# Substitutions in an antibody Fv against a Chromadorea EF-hand protein

The target is an EF-hand domain-containing protein from Chromadorea.

Target sequence: MSHFTEADLKKIYDANDVDGNGLFDLAETKKAYAQLGAHAKHIDNFEAEFNKRAKDGHISFDDFKHFAVLQ

Starting Fv, with heavy chain (HC) and light chain (LC) each numbered sequentially: VH: QVQLQQSGAELAKPGASVNLSCKASGYTFTTTAMHWVKQRPGQGLEWIGYIVPKTGSASYNQQFKDKATLTADKSSSTAYMQLSRLTYEDSSVYYCARRNYDRSIKTFLFDVWGTGTTVTVSS VL: DVLMTQIPLSLPVSLGDQASISCRSSQNLVDIDGNIKLEWYLQKPGQSPKLLIYKASNRASGVPDRFSGSGSGTDFTLKISRVEAEDLGVYYCFQDLQDPRTFGSGTKLEIK

Computed backbone of the complex, before any changes:
């Protein structure tokens, strides 16, 4: 598997940040997570993991790092 | 300029309900949560909860769960709070406040507050 | 719930004095990323609250450098090096670590 960096993750995050505000709701997080492919971290309960980090129903890029396997 | 314009003063009797509004302008209403805060005369601030305008999802301080109902209308960029079964303890100023994420400092802030709506519950 | 205790409740000062306000939380306010989820707000008479300090020690944009915040864990301090008339009002600490979000009881800064 190729090296997958924080910069690679940021590109996926920014491509899905349509409003440019740096925040994802649950649906946007799921959409971006699906684009990670083999780099997606295994998560038993996606909504629980999202809610653990979310503030007011939203996560940031720093929160999104926890959804990916970075090299 | 980002502004939160709150509705005018309310005078109500015990047992009634009132609806408070908070109209947002100068930003995209659906990008942030709108919070509500209570302040009794001469007293401190109490957090009520928030509404997420994009999804309509609301979250409440348990103390206000049976008192306040939060909604939002995306088409008018307006957040609403209904207060039900009013008592004298509900006489307060109620603020809406935007909980905005500042990307440059990577944090959420109450960066803009409404001017407040005074609710007076009187027989 | 996170209890936020402010001391003193009232702080009479003369203009030009240093002022110090304490806020204690019932729980550590550091999140999983190491950020301190403590903020300070000033409510001047007849006005809405206004942000002064975020993450315990960082001044918000436009806040004079006579304001400084410090502390970690559960003990936090707001200092004003030389009180000016525009600084009078009620100061609130606020925790954003967990719901329900909670404010301190307030410290009224007033002229003696």
């Amino acid at each position: 598997m190729s090296h997958f960096t924080e910069a690679d993750l940021k590109k996926i995050y920014d491509a899905n940040d349509v409003d440019g505000n740096g925040l994802f709701d649950l649906a946007e997080t799921k959409k971006a997570y699906a684009q990670l492919g083999a780099h997606a971290k295994h998560i038993d309960n996606f909504e629980a993991e999202f809610n653990k980090r979310a503030k007011d129903g939203h996560i940031s890029f720093d929160d999104f790092k926890h959804f990916a396997v970075l090299q | 300029q980002v502004q939160l314009q709150q509705s005018g003063a309310e005078l109500a009797k015990p047992g009634a309900s009132v609806n408070l509004s908070c109209k947002a302008s100068g930003y995209t209403f659906t990008t942030t949560a709108m919070h509500w805060v209570k302040q009794r005369p001469g007293q401190g601030l109490e957090w009520i909860g928030y509404i997420v305008p994009k999804t309509g999802s609301a979250s409440y301080n348990q103390q206000f769960k049976d008192k306040a109902t939060l909604t939002a209308d995306k088409s008018s960029s307006t957040a609403y709070m209904q207060l039900s079964r009013l008592t004298y303890e509900d006489s307060s100023v109620y603020y809406c406040a935007r909980r905005n994420y500042d990307r440059s400092i990577k944090t959420f802030l109450f960066d803009v507050w409404g001017t407040g709506t005074t609710v007076t519950v009187s027989s | 719930d996170v209890l936020m205790t402010q001391i003193p409740l009232s702080l009479p000062v003369s203009l030009g004095d240093q002022a110090s306000i304490s806020c204690r939380s019932s729980q550590n306010l550091v999140d999983i990323d190491g950020n301190i989820k403590l903020e300070w707000y000033l409510q001047k008479p007849g006005q809405s609250p206004k942000l002064l300090i975020y993450k315990a020690s960082n001044r918000a944009s436009g806040v004079p450098d006579r304001f400084s915040g410090s502390g970690s864990g559960t003990d936090f301090t707001l200092k004003i090096s030389r009180v000016e008339a525009e600084d009078l009002g009620v100061y609130y600490c606020f925790q954003d670590l967990q719901d329900p979000r909670t404010f301190g009881s307030g410290t009224k800064l007033e002229i003696k």

All structures here are computed models, so every effect on binding is a prediction and not a measurement.

1. The first variant combines HC R103M/LC I32L. In CDR-H3, HC R103 forms a salt bridge with target D17, hydrogen-bonds to the backbone of target G20 and rests against target N21 and G22, but it also sits near the like charge of target K10. LC I32, in CDR-L1, lies against target R53. The variant is expected to be a stronger binder and becomes the parent sequence. HC M103 keeps the contacts with target N21 and G22 while shedding both the polar bonds and the repulsion, and LC L32 only grazes target R53. A neutral, flexible side chain may suit this mixed-charge patch better than arginine, although the gain cannot be assigned to either substitution alone.

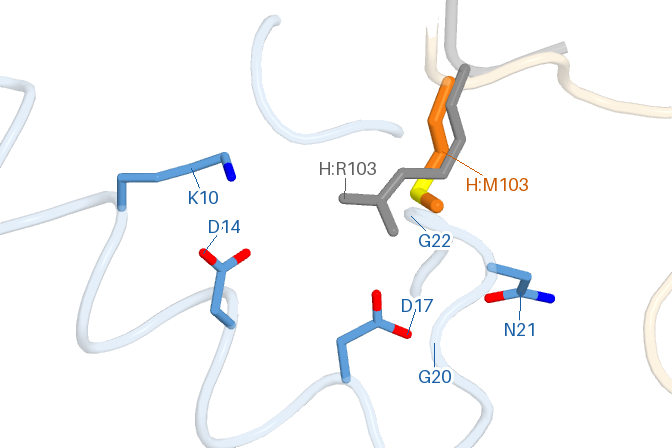
HC R103M near target K10, D17, G20, N21 and G22, with the old side chain in gray, the new one in orange and target residues in blue. Each close-up shows one of several predicted models, with close polar atoms joined by dashes; the text follows the consensus of the predictions, so the two can differ.

2. HC V52L lengthens a CDR-H2 side chain that only just reaches target D56 and H58. The substitution is predicted to be neutral, and the parent sequence stays as it is. Leucine makes fuller contact with target D56, but a little more hydrocarbon against a charged loop residue apparently adds little here.

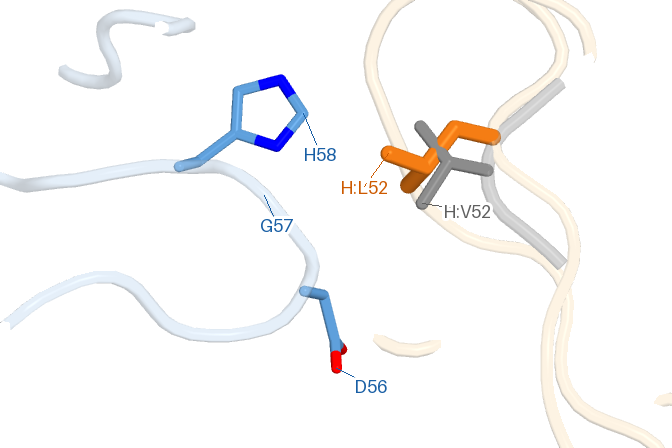
HC V52L beside target D56, G57 and H58.

3. LC K37L replaces a CDR-L1 lysine that has no steady contact with the target. Predicted binding is stronger, so the substitution is carried forward. LC L37 merely brushes target K55, but LC L32 now settles against target R53. Meanwhile LC R101 is no longer close to the like charge of target K55, and HC T31 loses contact with target D19. The likely benefit is less positive charge around target K55, perhaps helped by a better fit of CDR-L1.

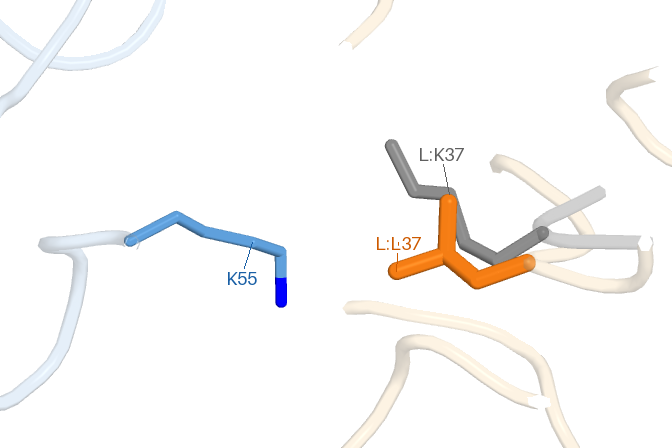
LC K37L with target K55.

4. Next comes LC L32I/D33E. In the parent sequence, LC L32 lies against the helical target residues K52 and R53, while LC D33 hydrogen-bonds to target H66 and sits near the like charge of target D63. This variant is expected to be a weaker binder and is set aside. LC E33 keeps both the hydrogen bond and the repulsion, whereas LC I32 loses target K52 and hardly reaches target R53. Contacts gained elsewhere, including a salt bridge from LC D96 to target K55, do not compensate. Leucine may fit the long stems of the two basic side chains better than β-branched isoleucine, but the longer glutamate could also be responsible.

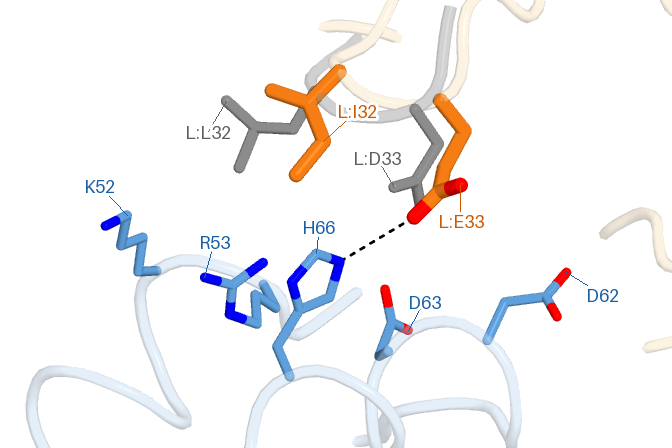
LC L32I/D33E with target K52, R53, D62, D63 and H66.

5. LC D96K reverses the charge of a CDR-L3 residue that makes a backbone hydrogen bond with target K55. The substitution is predicted to be strongly deleterious, and the parent sequence is kept. The variant cannot be placed on the target with confidence, so its contacts are unknown. A plausible cause is that lysine brings positive charge next to target K55, where aspartate offers a complementary one.

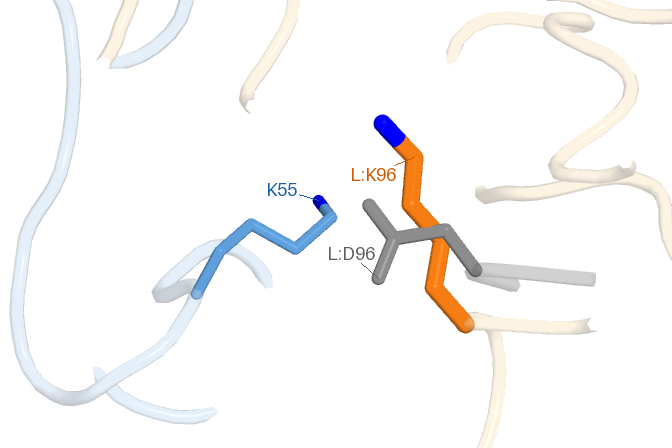
LC D96K and target K55.

6. HC V52Y puts a large aromatic ring in place of the valine that skims target D56 and H58. Predicted binding is much weaker, and valine stays. Yet the tyrosine touches and hydrogen-bonds to both target D25 and H58, and HC T31 gains a hydrogen bond to target N21. These contacts do not explain the loss. Since leucine is tolerated here, the ring may simply be too bulky, or may bury polar groups at a cost that its hydrogen bonds do not repay.

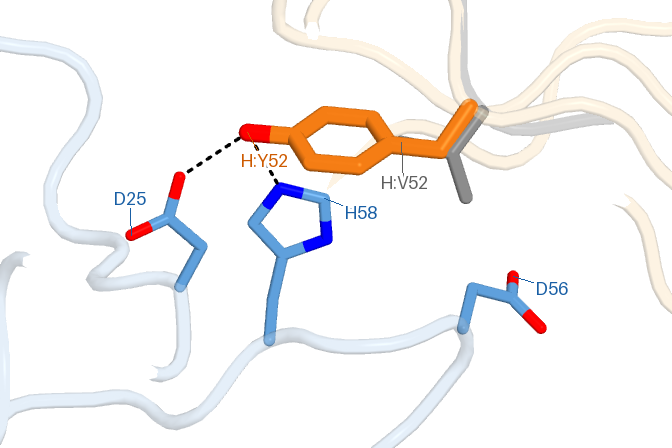
HC V52Y among target D25, D56 and H58.

7. HC Y101W/F108I changes two aromatic residues of CDR-H3. HC Y101 rests on target L23 and S60, and HC F108 on target L23 and K55. The variant is expected to be a much weaker binder and is not kept. No reliable model of its complex emerges. Both original rings cover the same target leucine, a hydrophobic spot in a largely polar site, so enlarging one while shrinking the other probably spoils the fit. The share of each substitution is unknown.

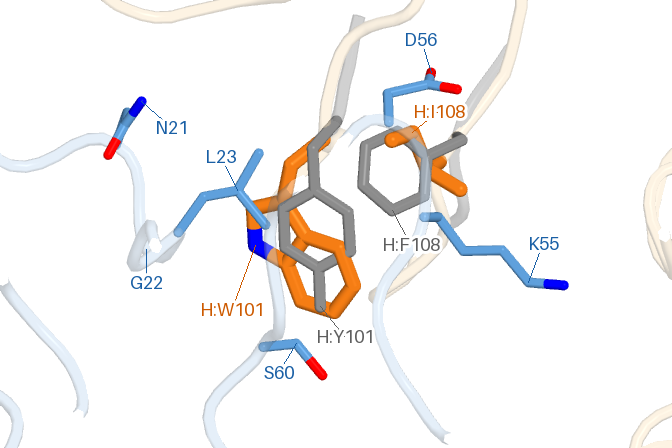
HC Y101W/F108I with target N21, G22, L23, K55, D56 and S60.

8. HC N100F alters a CDR-H3 position with no lasting target contact. The substitution is predicted to be beneficial and joins the parent sequence. Phenylalanine makes no steady contact either, and the only gain at the interface is that HC T31 fits more closely against target N21. The effect is presumably indirect. The ring might support the conformation of CDR-H3, including neighboring HC Y101, but the contacts do not establish this.

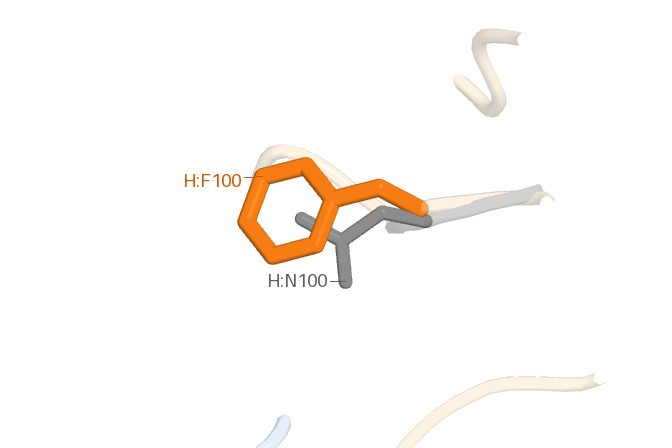
HC N100F, with no target residue close enough to be drawn.

9. HC Y50N/R99L changes two residues near target D56: HC Y50 in CDR-H2 lies against it, and HC R99 in CDR-H3 touches it lightly. Predicted binding falls sharply, so the parent sequence is retained. HC N50 hydrogen-bonds to target D56, HC L99 contacts target K55, and LC D96 gains a salt bridge to that same lysine. These additions may be outweighed by the removal of both an aromatic wall and a positive charge from around the target aspartate. Either loss could dominate.

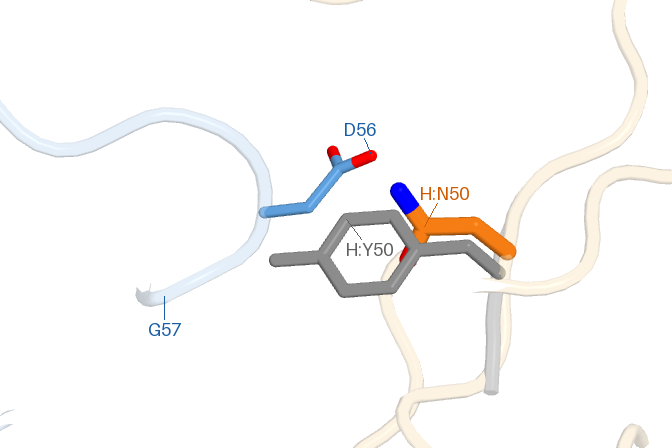
HC Y50N beside target D56 and G57.

10. HC Y50M changes only the tyrosine that lies against target D56. This variant is expected to be a weaker binder and is also dropped. Methionine still contacts target D56, so merely reaching that residue does not seem to be enough. The flat, rigid ring probably fits the loop better than a flexible chain does. That reading also agrees with the previous variant, in which asparagine replaces the ring.

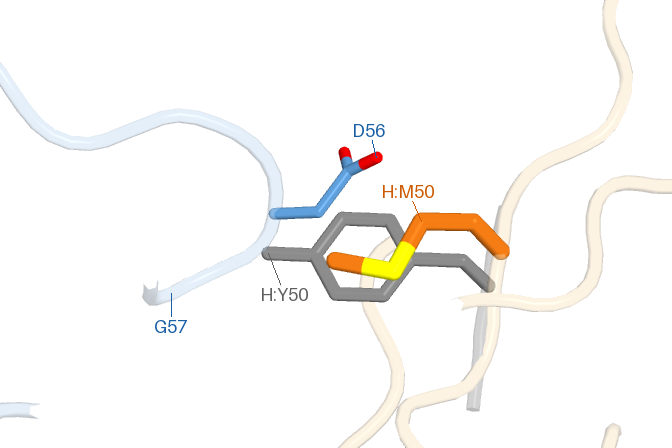
HC Y50M beside target D56 and G57.

11. HC V52L returns, now as HC V52L/LC N35K. HC V52 is in marginal contact with target D56 and H58, and LC N35, in CDR-L1, has no steady partner on the target. Predicted binding is stronger, and both substitutions enter the parent sequence. HC L52 now sits against both target D56 and H58, while LC K35 makes no persistent contact. Leucine alone was predicted to be neutral in variant 2, but in an earlier parent sequence. The gain could therefore come from its fuller fit in this background, from a longer-range attraction between the lysine and acidic target residues, or from both.

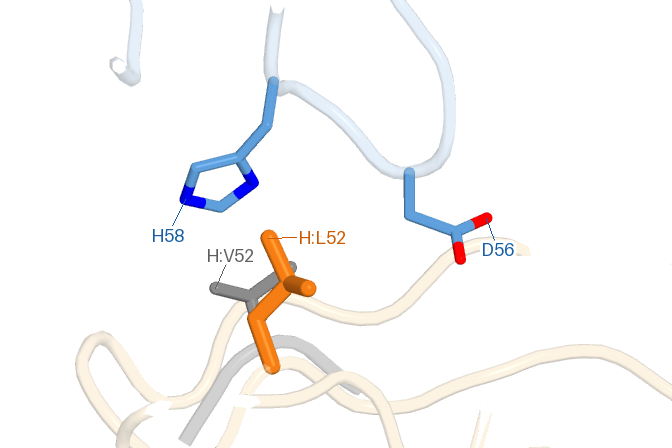
HC V52L with target D56 and H58.

12. HC S57K adds a positive charge at a CDR-H2 position that does not consistently touch the target. Predicted binding is essentially unchanged, and the substitution is not adopted. The lysine finds no steady partner. Although the target has many acidic residues, extra positive charge evidently does not help everywhere.

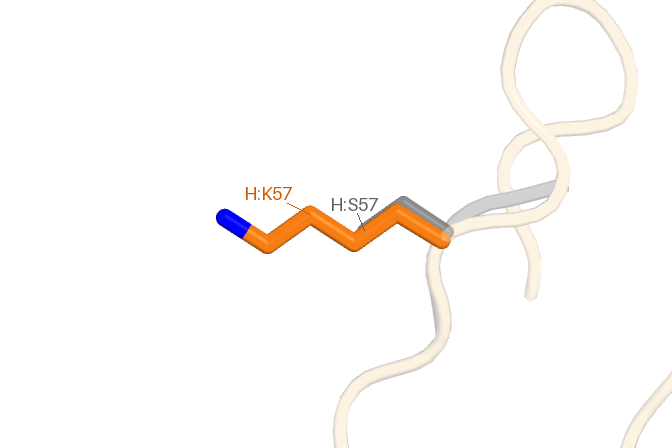
HC S57K, with no target residue near enough to be shown.

13. HC T107A trims a CDR-H3 threonine that has no regular target contact, although both of its neighbors do. The substitution is predicted to be neutral, so threonine remains. Alanine also stays clear of the target, which suggests that the threonine side chain matters little for either contact or loop shape.

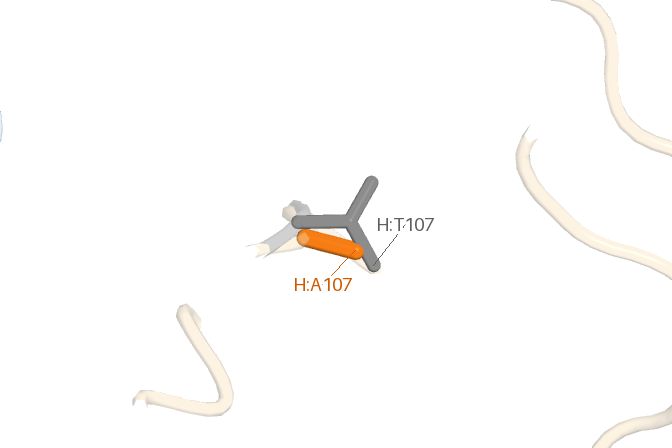
HC T107A, with no target residue within drawing distance.

14. HC T32F introduces a ring at a CDR-H1 position where threonine makes no stable contact with the target. The variant is expected to bind about as well as the parent sequence, which is left unchanged. Phenylalanine does reach target N21 and L23. With HC Y101 and F108 already covering that leucine, another ring may have little left to bury.

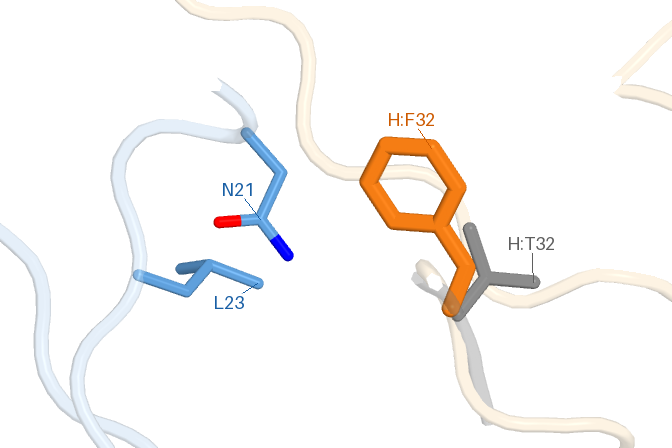
HC T32F with target N21 and L23.

15. HC T31S/T32F pairs the same phenylalanine with a smaller neighbor. In the parent sequence, HC T31 makes a backbone hydrogen bond with target N21, and HC T32 is not steadily engaged. Predicted binding again stays about the same, and neither substitution is kept. HC S31 preserves the hydrogen bond and nestles against target N21, while HC F32 contacts target N21 and L23 as before. Comparison with variant 14 suggests that the methyl group of HC T31 is dispensable.

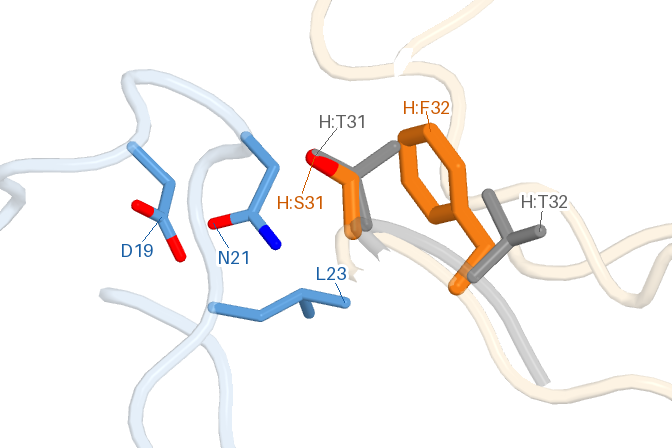
HC T31S/T32F with target D19, N21 and L23.

16. HC L52P/F108I changes the leucine that lies against target D56 and H58 and the phenylalanine that spans target L23 and K55. The pair is predicted to be strongly deleterious and is discarded. HC P52 retains only glancing contact with its partners. HC I108 loses target L23 and scarcely reaches target K55 and D56, although HC Y101 gains contact with target G22. Both smaller side chains probably leave gaps, and proline may also distort CDR-H2. HC F108I has now appeared in two variants with much weaker predicted binding, but never alone, so its role remains an inference.

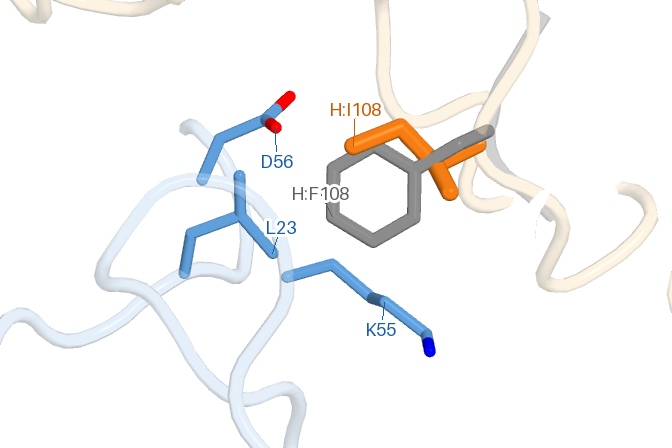
HC F108I with target L23, K55 and D56.

17. HC T31Q/Y101K replaces the threonine that shares a backbone hydrogen bond with target N21 and the tyrosine that covers target L23 and S60. The variant is expected to be a far weaker binder, and the parent sequence stands. HC Q31 touches target N21 without the hydrogen bond, and HC M103 loses contact with that residue. HC K101 hydrogen-bonds to target S60 but no longer covers target L23. Uncovering the leucine and loosening the hold on target N21 are both plausible causes, and this pair does not separate them.

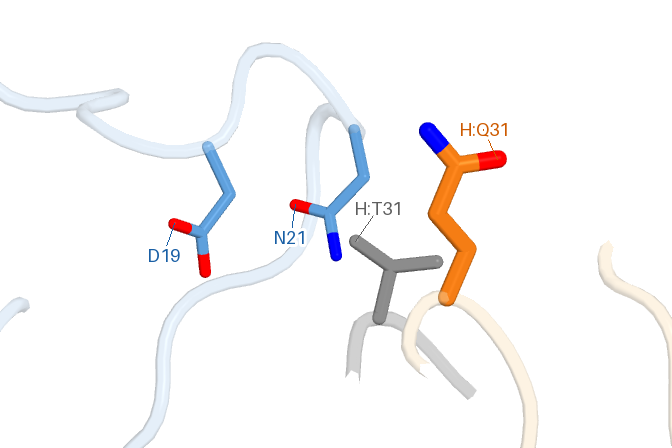
HC T31Q near target D19 and N21.

The best design overall is variant 11, which carries HC V52L/N100F/R103M and LC I32L/N35K/K37L. It is expected to be a much stronger binder than the starting Fv, and its interface is modeled with confidence.

Final sequence: VH: QVQLQQSGAELAKPGASVNLSCKASGYTFTTTAMHWVKQRPGQGLEWIGYILPKTGSASYNQQFKDKATLTADKSSSTAYMQLSRLTYEDSSVYYCARRFYDMSIKTFLFDVWGTGTTVTVSS VL: DVLMTQIPLSLPVSLGDQASISCRSSQNLVDLDGKILLEWYLQKPGQSPKLLIYKASNRASGVPDRFSGSGSGTDFTLKISRVEAEDLGVYYCFQDLQDPRTFGSGTKLEIK

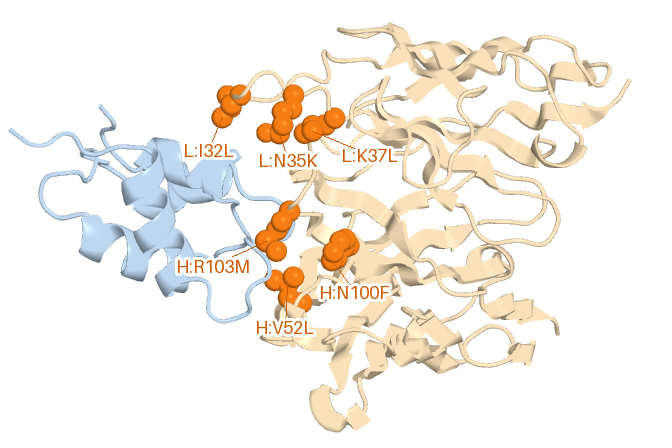
The whole final complex, with the target in pale blue, the binder in pale orange and the side chains that differ from the start as orange spheres.

The predictions favor a binder that holds two target loops, one around N21 and L23 and the other around K55 and D56. Target L23 is best served by the aromatic pair HC Y101 and F108, though these were only changed alongside other residues. Target N21 takes a backbone hydrogen bond at a small HC residue 31, threonine or serine, and contact from uncharged HC M103. Target D56 is enclosed by HC A33, the ring of HC Y50 and the medium-sized aliphatic HC L52, with a hydrogen bond from HC H35 and a salt bridge from LC R101. Around target K55, which makes backbone hydrogen bonds with LC D96 and L97, the models prefer aspartate to lysine at LC 96 and leucine to lysine at LC 37.

At the edges of the modeled site, LC L32 lies against target K52 and R53, and LC D33 pairs with target R53 and H66. HC K54 forms salt bridges with target D19 and E28, and HC K106 with target D62, though neither lysine was varied. Away from direct contact, HC F100 is favored, and LC K35 is part of a favored pair.

The predictions argue against lysine near target K55, tyrosine at HC 52, removal of the ring at HC 50, and variants that disturb the aromatic cover of target L23. They also give little reason to add contacts for their own sake, since several variants gain hydrogen bonds yet are expected to bind much more weakly.